# Mutating a minibinder against zinc finger protein 516

The binder covered a mixed surface on zinc finger protein 516 from Cacopsylla melanoneura: a largely hydrophobic N-terminal helix, a polar patch bearing arginines, and a C-terminal helix with exposed nonpolar side chains.

Target sequence: MYKLLIYKFLITDQSLLNLSPTDDSYVVCQFCKQRIEKVMDLILLHCKTCTQVMRPTVSHKFMCYSCEYYTFDRQSMKTHVRRHTGEKPFKCPYCNHNTSRNYSLKIHVKVMHGLDL

Starting binder, with 64 residues and three helices: PPNLTIDEFLDRLFDFYQMNGGLPAIRALEALEEEIMEVIAEHYDADLYRRYFREFLRIMREQQ

Predicted starting complex, target first:
């Protein structure tokens, strides 16, 4: 029973799908299928205002355009959206690995290099 | 076909952690470790993912 729920949570592809536009300047909303310019403020505005998704509680103020994540907090959605836009500012000093979050880099360095960052 | 990189795996763990109140989320993930690894093992190196999973929990506990 929990295996199917875990599978849905972990394995279902929630990353940005490979859409074949003329460039990488757009993302596509899963609900309305509209192209959203790949600018953080415009993405967040769409996550707040898309009319093709139900917002059953105040906690659904921001609905992710690409996966099941939702939050009331704009900054939380902003940090989450970086996972989909591919921004990876945290660079490993020991290899070419980059991450979107500081804790992910720390974990990578510990597991792959045996060091504390 | 599934495409769950280590980075995406950690991001989904963090999403669960944030959505479920931090410490209760950590306790739930600890209780479900074997079920999670059974799902992972269908497509990925469960030993490697387990190392990341446990280090994730250790770091998140330090923030509590």
């Amino acid at each position: 029973m929990y295996k199917l729920l875990i599978y849905k949570f972990l394995i279902t592809d929630q990353s940005l799908l490979n859409l074949s536009p003329t460039d990488d300047s757009y993302v596509v909303c899963q609900f309305c299928k509209q192209r959203i310019e790949k600018v953080m403020d415009l993405i967040l505005l769409h996550c707040k205002t898309c009319t093709q998704v139900m917002r059953p509680t105040v906690s659904h103020k921001f609905m992710c355009y690409s996966c099941e994540y939702y939050t009331f907090d704009r900054q939380s959605m902003k940090t989450h959206v970086r996972r989909h836009t591919g921004e990876k500012p945290f660079k490993c000093p020991y290899c070419n690995h980059n991450t979107s979050r500081n804790y992910s880099l720390k974990i990578h360095v510990k597991v792959m290099h045996g060091l504390d960052l | 076909p599934p495409n769950l990189t280590i980075d995406e795996f950690l991001d989904r763990l963090f999403d669960f952690y944030q959505m479920n109140g931090g410490l209760p989320a950590i306790r739930a993930l600890e209780a479900l470790e074997e079920e999670i690894m059974e799902v992972i093992a269908e497509h990925y190196d469960a030993d490697l993912y387990r190392r990341y999973f446990r280090e994730f929990l250790r770091i998140m506990r330090e923030q509590q």

All structures and binding effects were model predictions, so experiments might show something different. Each variant was built on and compared with the working design, the best so far, and its mutations were discarded unless stated otherwise. Residues belong to the binder unless labelled as the target's.

## L32Q

L32, in helix 2, had no stable contact with the target. L32Q made predicted binding stronger and was kept. The glutamine rested against target I6, while A28 reached target Y2 and Q63 reached target Y103. These additions probably outweighed the packing lost at P2, L4 and V39.

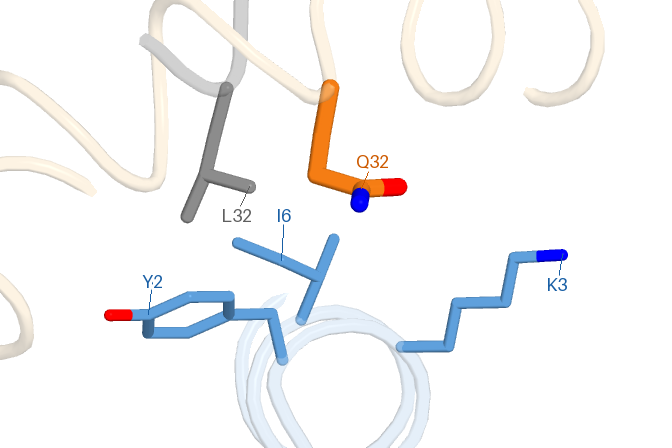
L32Q beside target Y2, K3 and I6, with the old side chain gray, the new one orange and target residues blue. These views use one predicted model apiece and draw its polar contacts as dashes; the discussion ignores those that don't recur across predictions.

## E8N/D11W/Q18H

In helix 1, E8 paired with target R83, D11 with target R101, and Q18 hydrogen-bonded to target Y69. Introduced into the working design, these mutations produced a large loss in computed binding. W11 lay against both arginines, but the salt bridges and Q18's bond were gone. Bulk apparently could not replace charge.

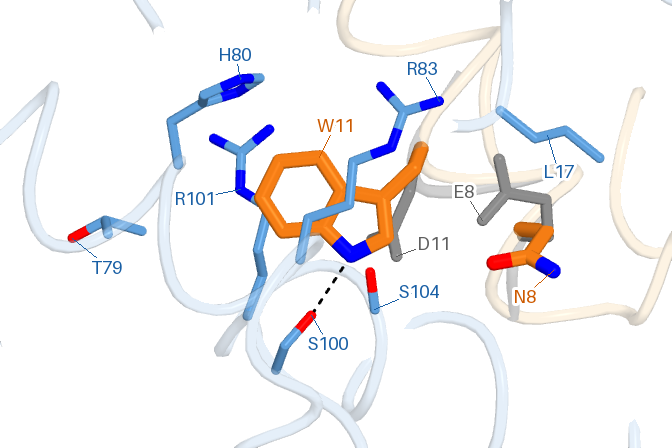
D11W and E8N near target R83, S100 and R101.

## L4E/E8R/D15N

Loop residue L4 grazed target L10, E8 paired with target R83, and D15 in helix 1 bridged target R83 and R101. When binding was modelled, the result was a large loss. The binder shifted, and although E4 found target K88, neither R8 nor N15 held the arginines. Removing acids from this basic patch was the likely cost.

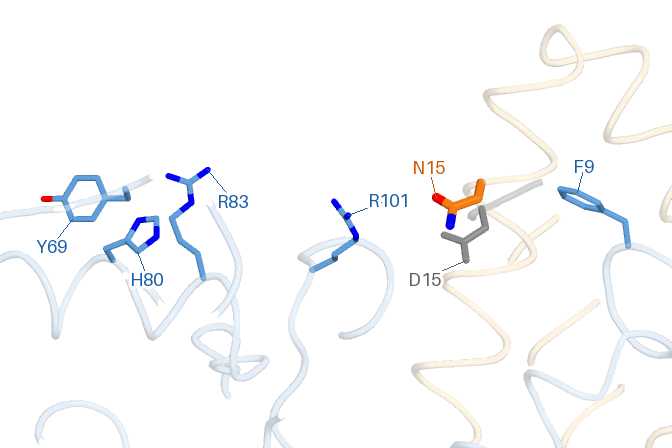
D15N among target Y69, H80, R83 and R101.

## P2L/R12E/F14E

P2, in the loop, brushed target D13. In helix 1, R12 bonded to the backbone of target F9 and L10, and F14 lay against target R101, Y103 and I107. The mutations left the predicted hold far looser. L2 made no lasting contact, and E14 bonded to target Y103 but lost target I107. E12 traded the backbone bonds for target R83, perhaps displacing E8, whose salt bridge vanished.

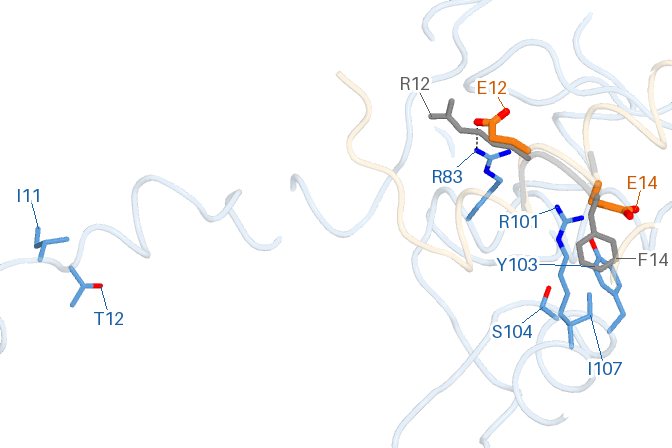
R12E and F14E with target R83, R101, Y103 and I107.

## L10T/E35Y/Y52K

L10 (helix 1) touched target S104 and I107, E35 (helix 2) skimmed target K3, and Y52 (helix 3) covered target I107, H108, V111 and M112. By prediction, this variant was likely a setback. T10 lost target I107 and K52 lost target H108. Thinner hydrophobic cover may have outweighed Y35's new packing against target K3 and Y7.

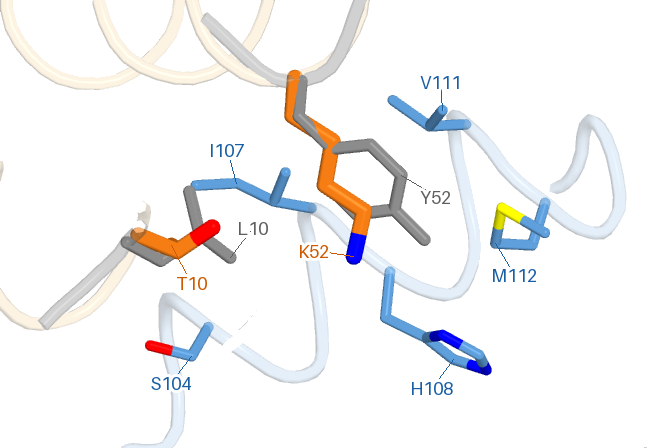
Y52K and L10T around target S104, I107, H108, V111 and M112.

## E8Q/N20I/E55D

E8 paired with target R83, N20 in helix 1 had no regular partner, and E55 in helix 3 lay along target I107, K110 and V111. The mutations made predicted binding much weaker. I20 reached target Y2, but Q8 lost the salt bridge, and D55, one carbon shorter, seemed unable to span the gap to the target helix.

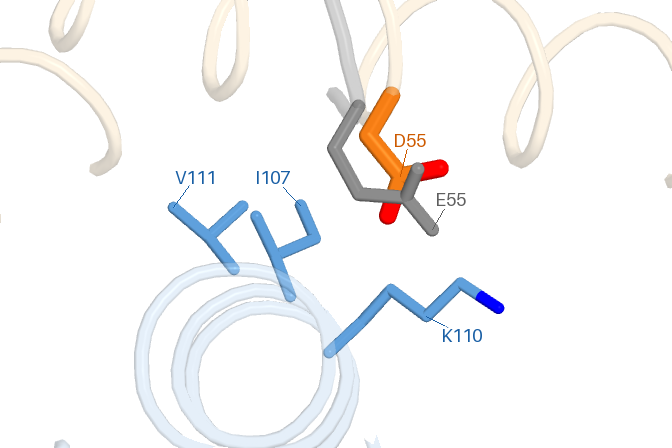
E55D opposite target I107, K110 and V111.

## F9I/R12M/E35K

F9 in helix 1 touched target L10, R12 bonded to the target backbone, and E35 lay near target K3. In the working design, these changes produced a loss in modelled binding. I9 and K35 had no settled contacts, and M12 kept only packing against target F9. Methionine's side chain cannot donate hydrogen bonds, which plausibly contributed.

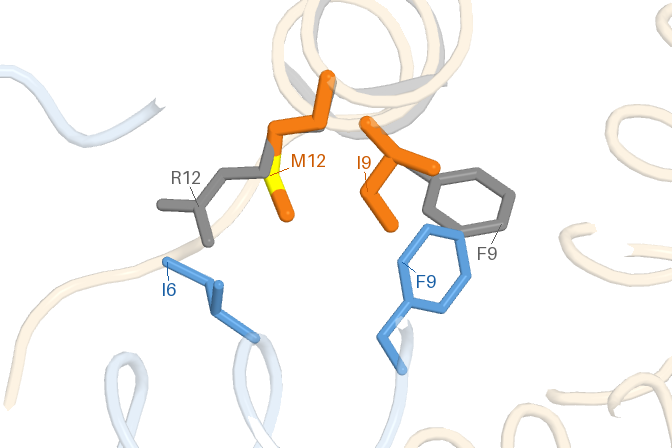
R12M and F9I near target I6 and F9, with the old binder laid onto the new pose.

## F14Y/F16M/I59V

F14 touched target R101, Y103 and I107, its helix 1 neighbour F16 touched target L5, I6 and F9, and I59 in helix 3 touched target Y103 and I107. The computed result was a large loss in binding. Y14 lost target I107, M16 kept only target F9, and V59 lost target Y103. Even conservative changes apparently eroded the fit when combined.

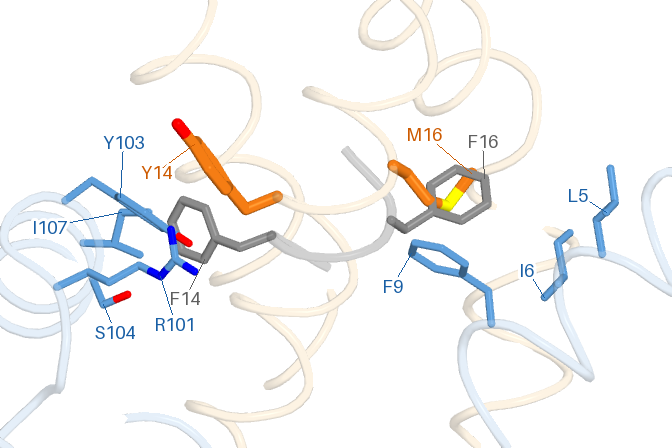
F14Y and F16M with target L5, I6, F9, R101, Y103 and I107.

## D15G

Besides bridging target R83 and R101, D15 bonded to target H80 and touched target Y69. D15G left the modelled hold far looser. Glycine kept none of these contacts, and D7 and D11 also lost hydrogen bonds. This single mutation isolated the importance of D15, which probably anchored the polar network, although glycine may also have destabilized the helix.

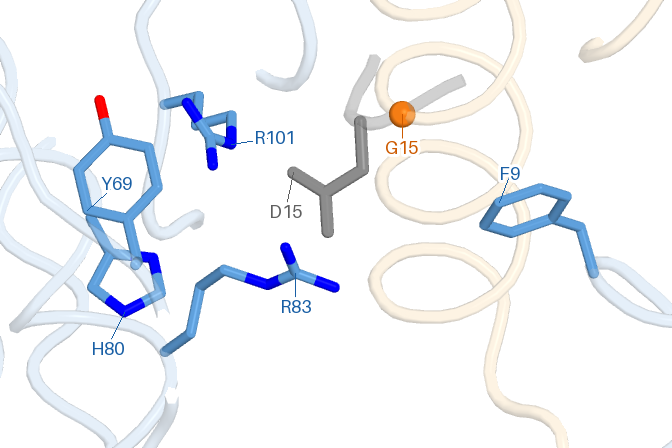
D15G facing target Y69, H80, R83 and R101.

## E35L

E35 made only glancing contact with target K3. The prediction marked E35L as a likely setback. Leucine packed against that lysine but could not complement its charge. Lost electrostatic attraction would also fit the earlier variants carrying tyrosine or lysine here.

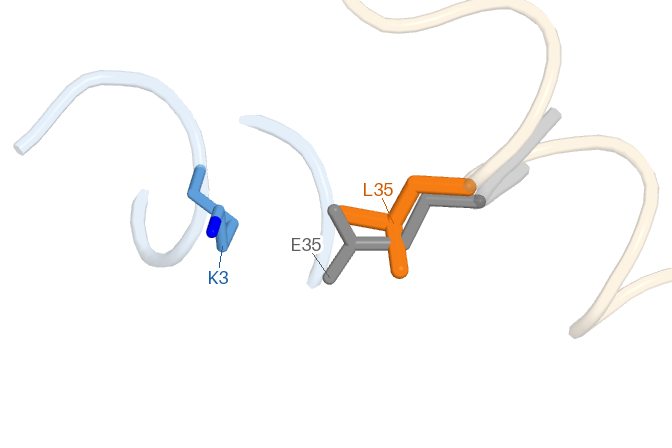
E35L beside target K3.

## V39A/M60V/Q63N

V39 in helix 2 touched target I11, while M60 and Q63 in helix 3 met target Y103. Together, the mutations made predicted binding stronger, and they joined L32Q in the working design. A39 retained target I11, N63 preserved a hydrogen bond to target Y103, and V60 withdrew. These contacts did not explain the gain, though new packing elsewhere, by L13 against target L10 and by F16 and N20 against target Y2, may have helped.

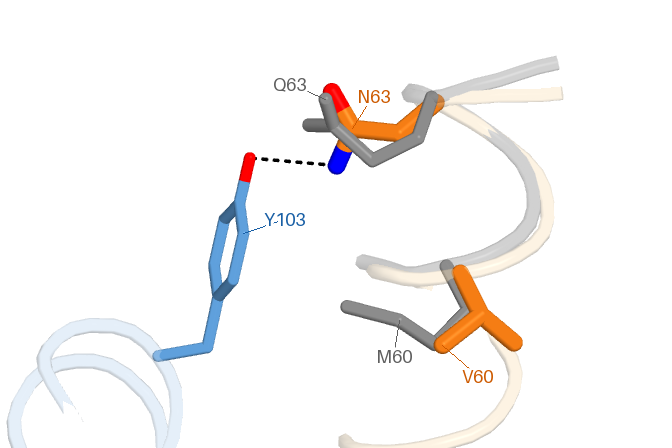
Q63N and M60V near target Y103.

## F14Y/Q18M/A25W

F14 touched target R101, Y103 and I107, Q18 bonded to target Y69, and A25 in helix 2 grazed target Y2. Introducing these mutations produced a large loss in predicted binding. W25 gained packing against target Y2 and L5, but M18 lost the hydrogen bond. Y14 again lost target I107, suggesting that its added hydroxyl fitted poorly.

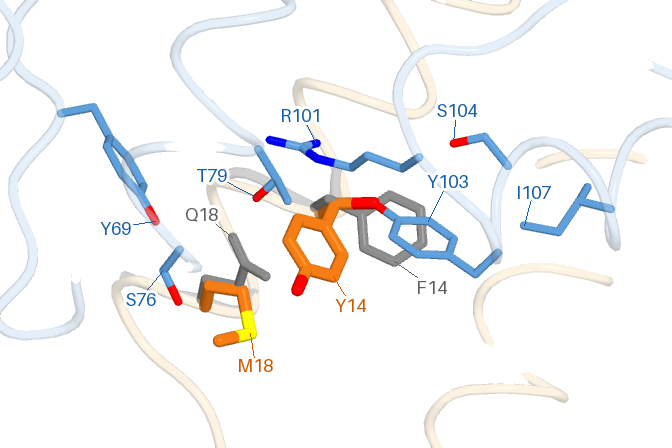
F14Y and Q18M with target Y69, R101, Y103 and I107.

## P24A

P24, in helix 2, only just reached target Y2. Modelled binding for P24A came out roughly level with the working design. Alanine made no persistent contact, and packing shifted elsewhere, suggesting that this position contributed little.

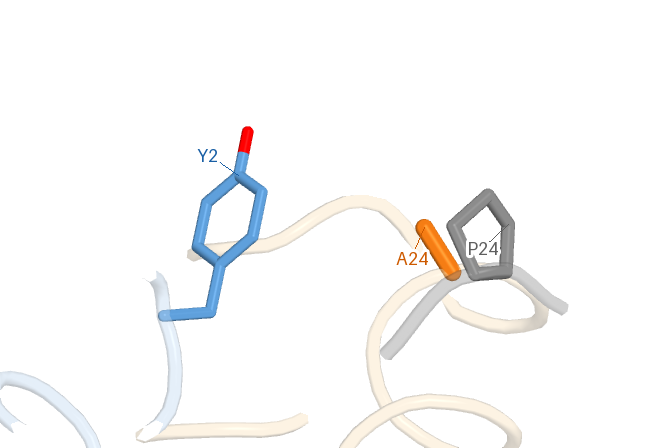
P24A near target Y2.

## P1Q

P1, at the binder's tip, had no consistent partner. P1Q left the predicted hold about as it was. Glutamine reached target I11, but this and other gains were perhaps offset by F16 and N20 leaving target Y2.

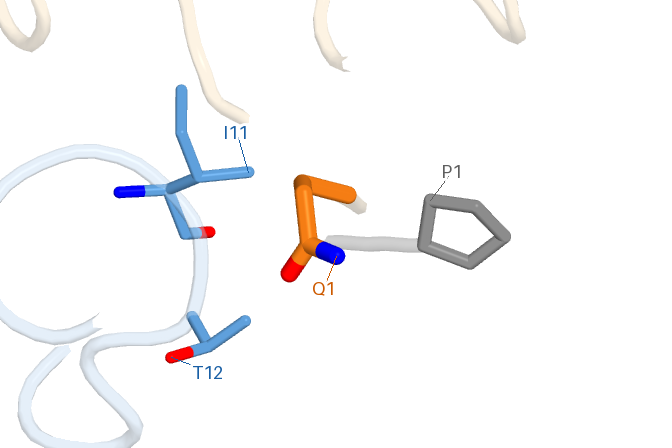
P1Q beside target I11 and T12.

## Q18D/Q32I/E42Q

Q18 bonded to target Y69, Q32 touched target K3 and I6, and E42 in helix 2 by now had no stable contact. This variant was likely an improvement in computed binding and became the working design. D18 kept the hydrogen bond and added a salt bridge to target R101, I32 extended its packing to target Y7, and Q42 stayed free. Better charge pairing, broader hydrophobic contact or both could have been responsible.

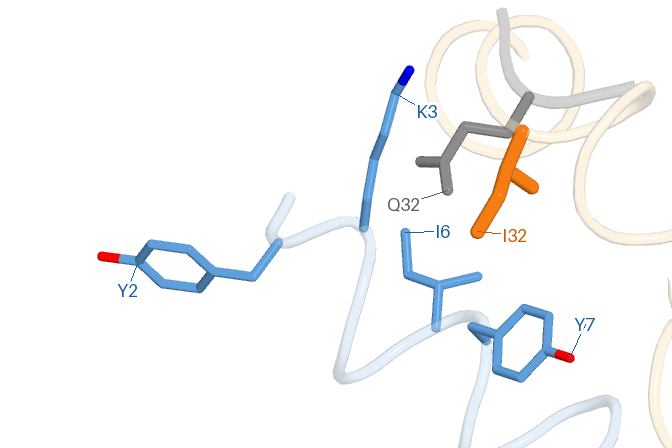
Q32I with target Y2, K3, I6 and Y7.

## E8A/A31R/I36Y

E8 paired with target R83. In helix 2, the backbone of A31 bonded to target K3, and I36 nestled against target Y7, L10 and I11. The mutations made predicted binding weaker. A8 and R31 lost those polar links, a plausible cause, while the larger Y36 exchanged target Y7 for target I6.

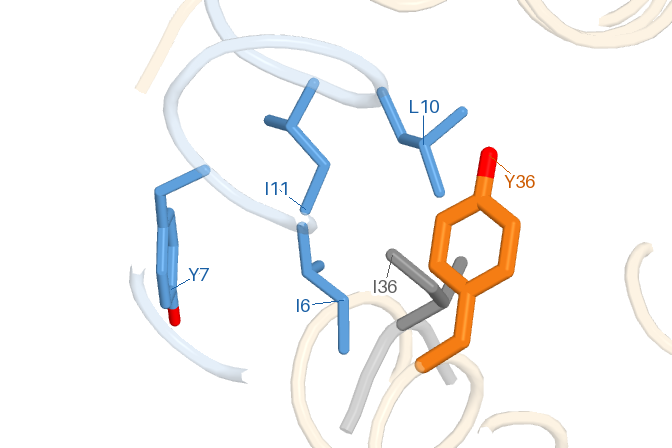
I36Y among target I6, Y7, L10 and I11.

## D11W/F16I/Y52W

D11 engaged target R83, S100 and R101, F16 touched target M1, I6 and F9, and Y52 covered the target's C-terminal helix. Placed in the working design, these mutations produced a large loss in computed binding. W11 offered packing without polar bonds, I16 kept only target F9, and W52 lost target H108. The damage was probably spread across the interface.

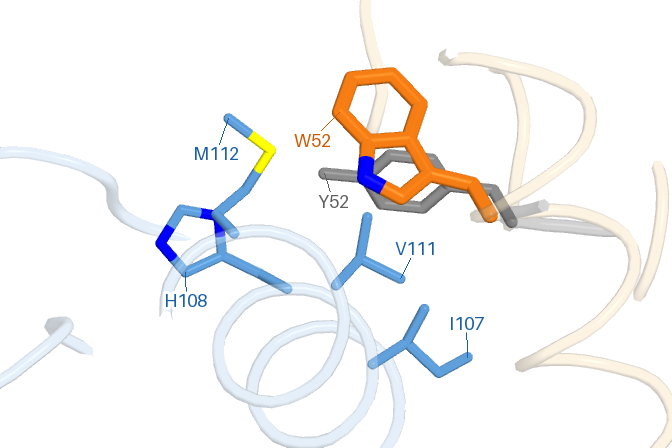
Y52W against target I107, H108, V111 and M112.

## E8A/L13F/E55R

E8 paired with target R83, L13 in helix 1 touched target L10, and E55 lay along target I107, K110 and V111. When binding was modelled, it fell far below that of the working design. The binder could not be placed reliably, so contacts offered no explanation. A lost salt bridge, crowding by F13 and repulsion between R55 and target K110 were all possibilities.

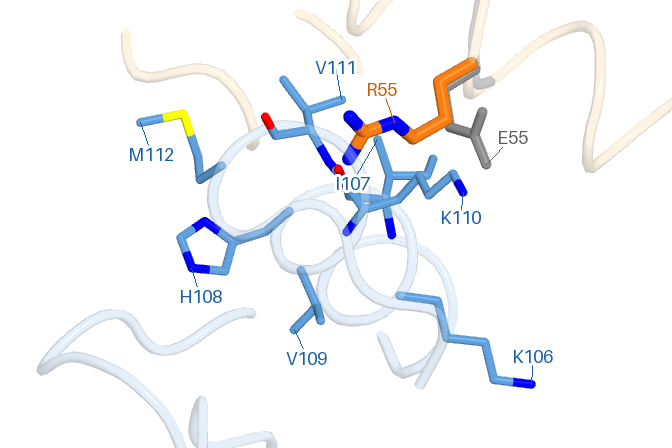
E55R near target I107, K110 and V111, with the variant laid onto the earlier design's pose.

## The final design

The best design carried Q18D/L32I/V39A/E42Q/M60V/Q63N, with position 32 having passed through glutamine. It was predicted to bind far better than the start, and its interface was modelled with confidence.

Final sequence: PPNLTIDEFLDRLFDFYDMNGGLPAIRALEAIEEEIMEAIAQHYDADLYRRYFREFLRIVRENQ

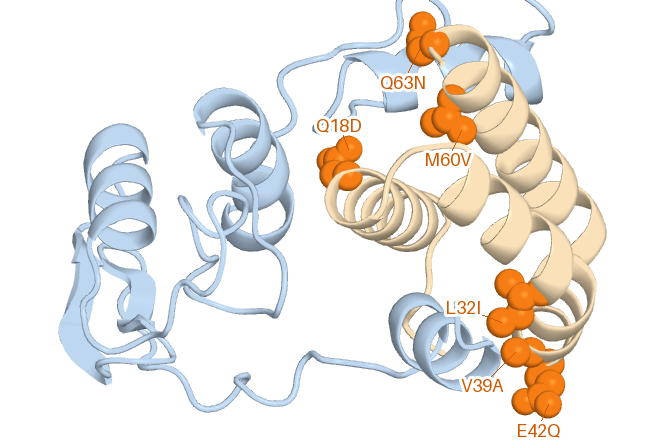
The final complex, with the target pale blue, the binder pale orange and side chains that differ from the start as orange spheres.

## What this target wanted from a binder

The predictions favored acids at binder positions 8, 11, 15 and 18, facing target R83 and R101. D15 had the clearest support, since the others changed only in combination. They also favored arginine at 12 for bonding to the target backbone, and glutamate at 35 near target K3.

Around this polar centre, the preferred designs packed F16, I32 and I36 against the target's N-terminal helix. L10, F14, Y52, I59 and the long side chain of E55 gathered around target I107. Smaller residues were accommodated at 39, 60 and 63, while the changes at 1 and 24 mattered little.

The predictions argued against removing the acids that faced the arginines, adding a hydroxyl at 14, or shortening the side chains around target I107, although most of that evidence came from combined mutations. Extra packing at the rim did not rescue variants that gave up these central contacts.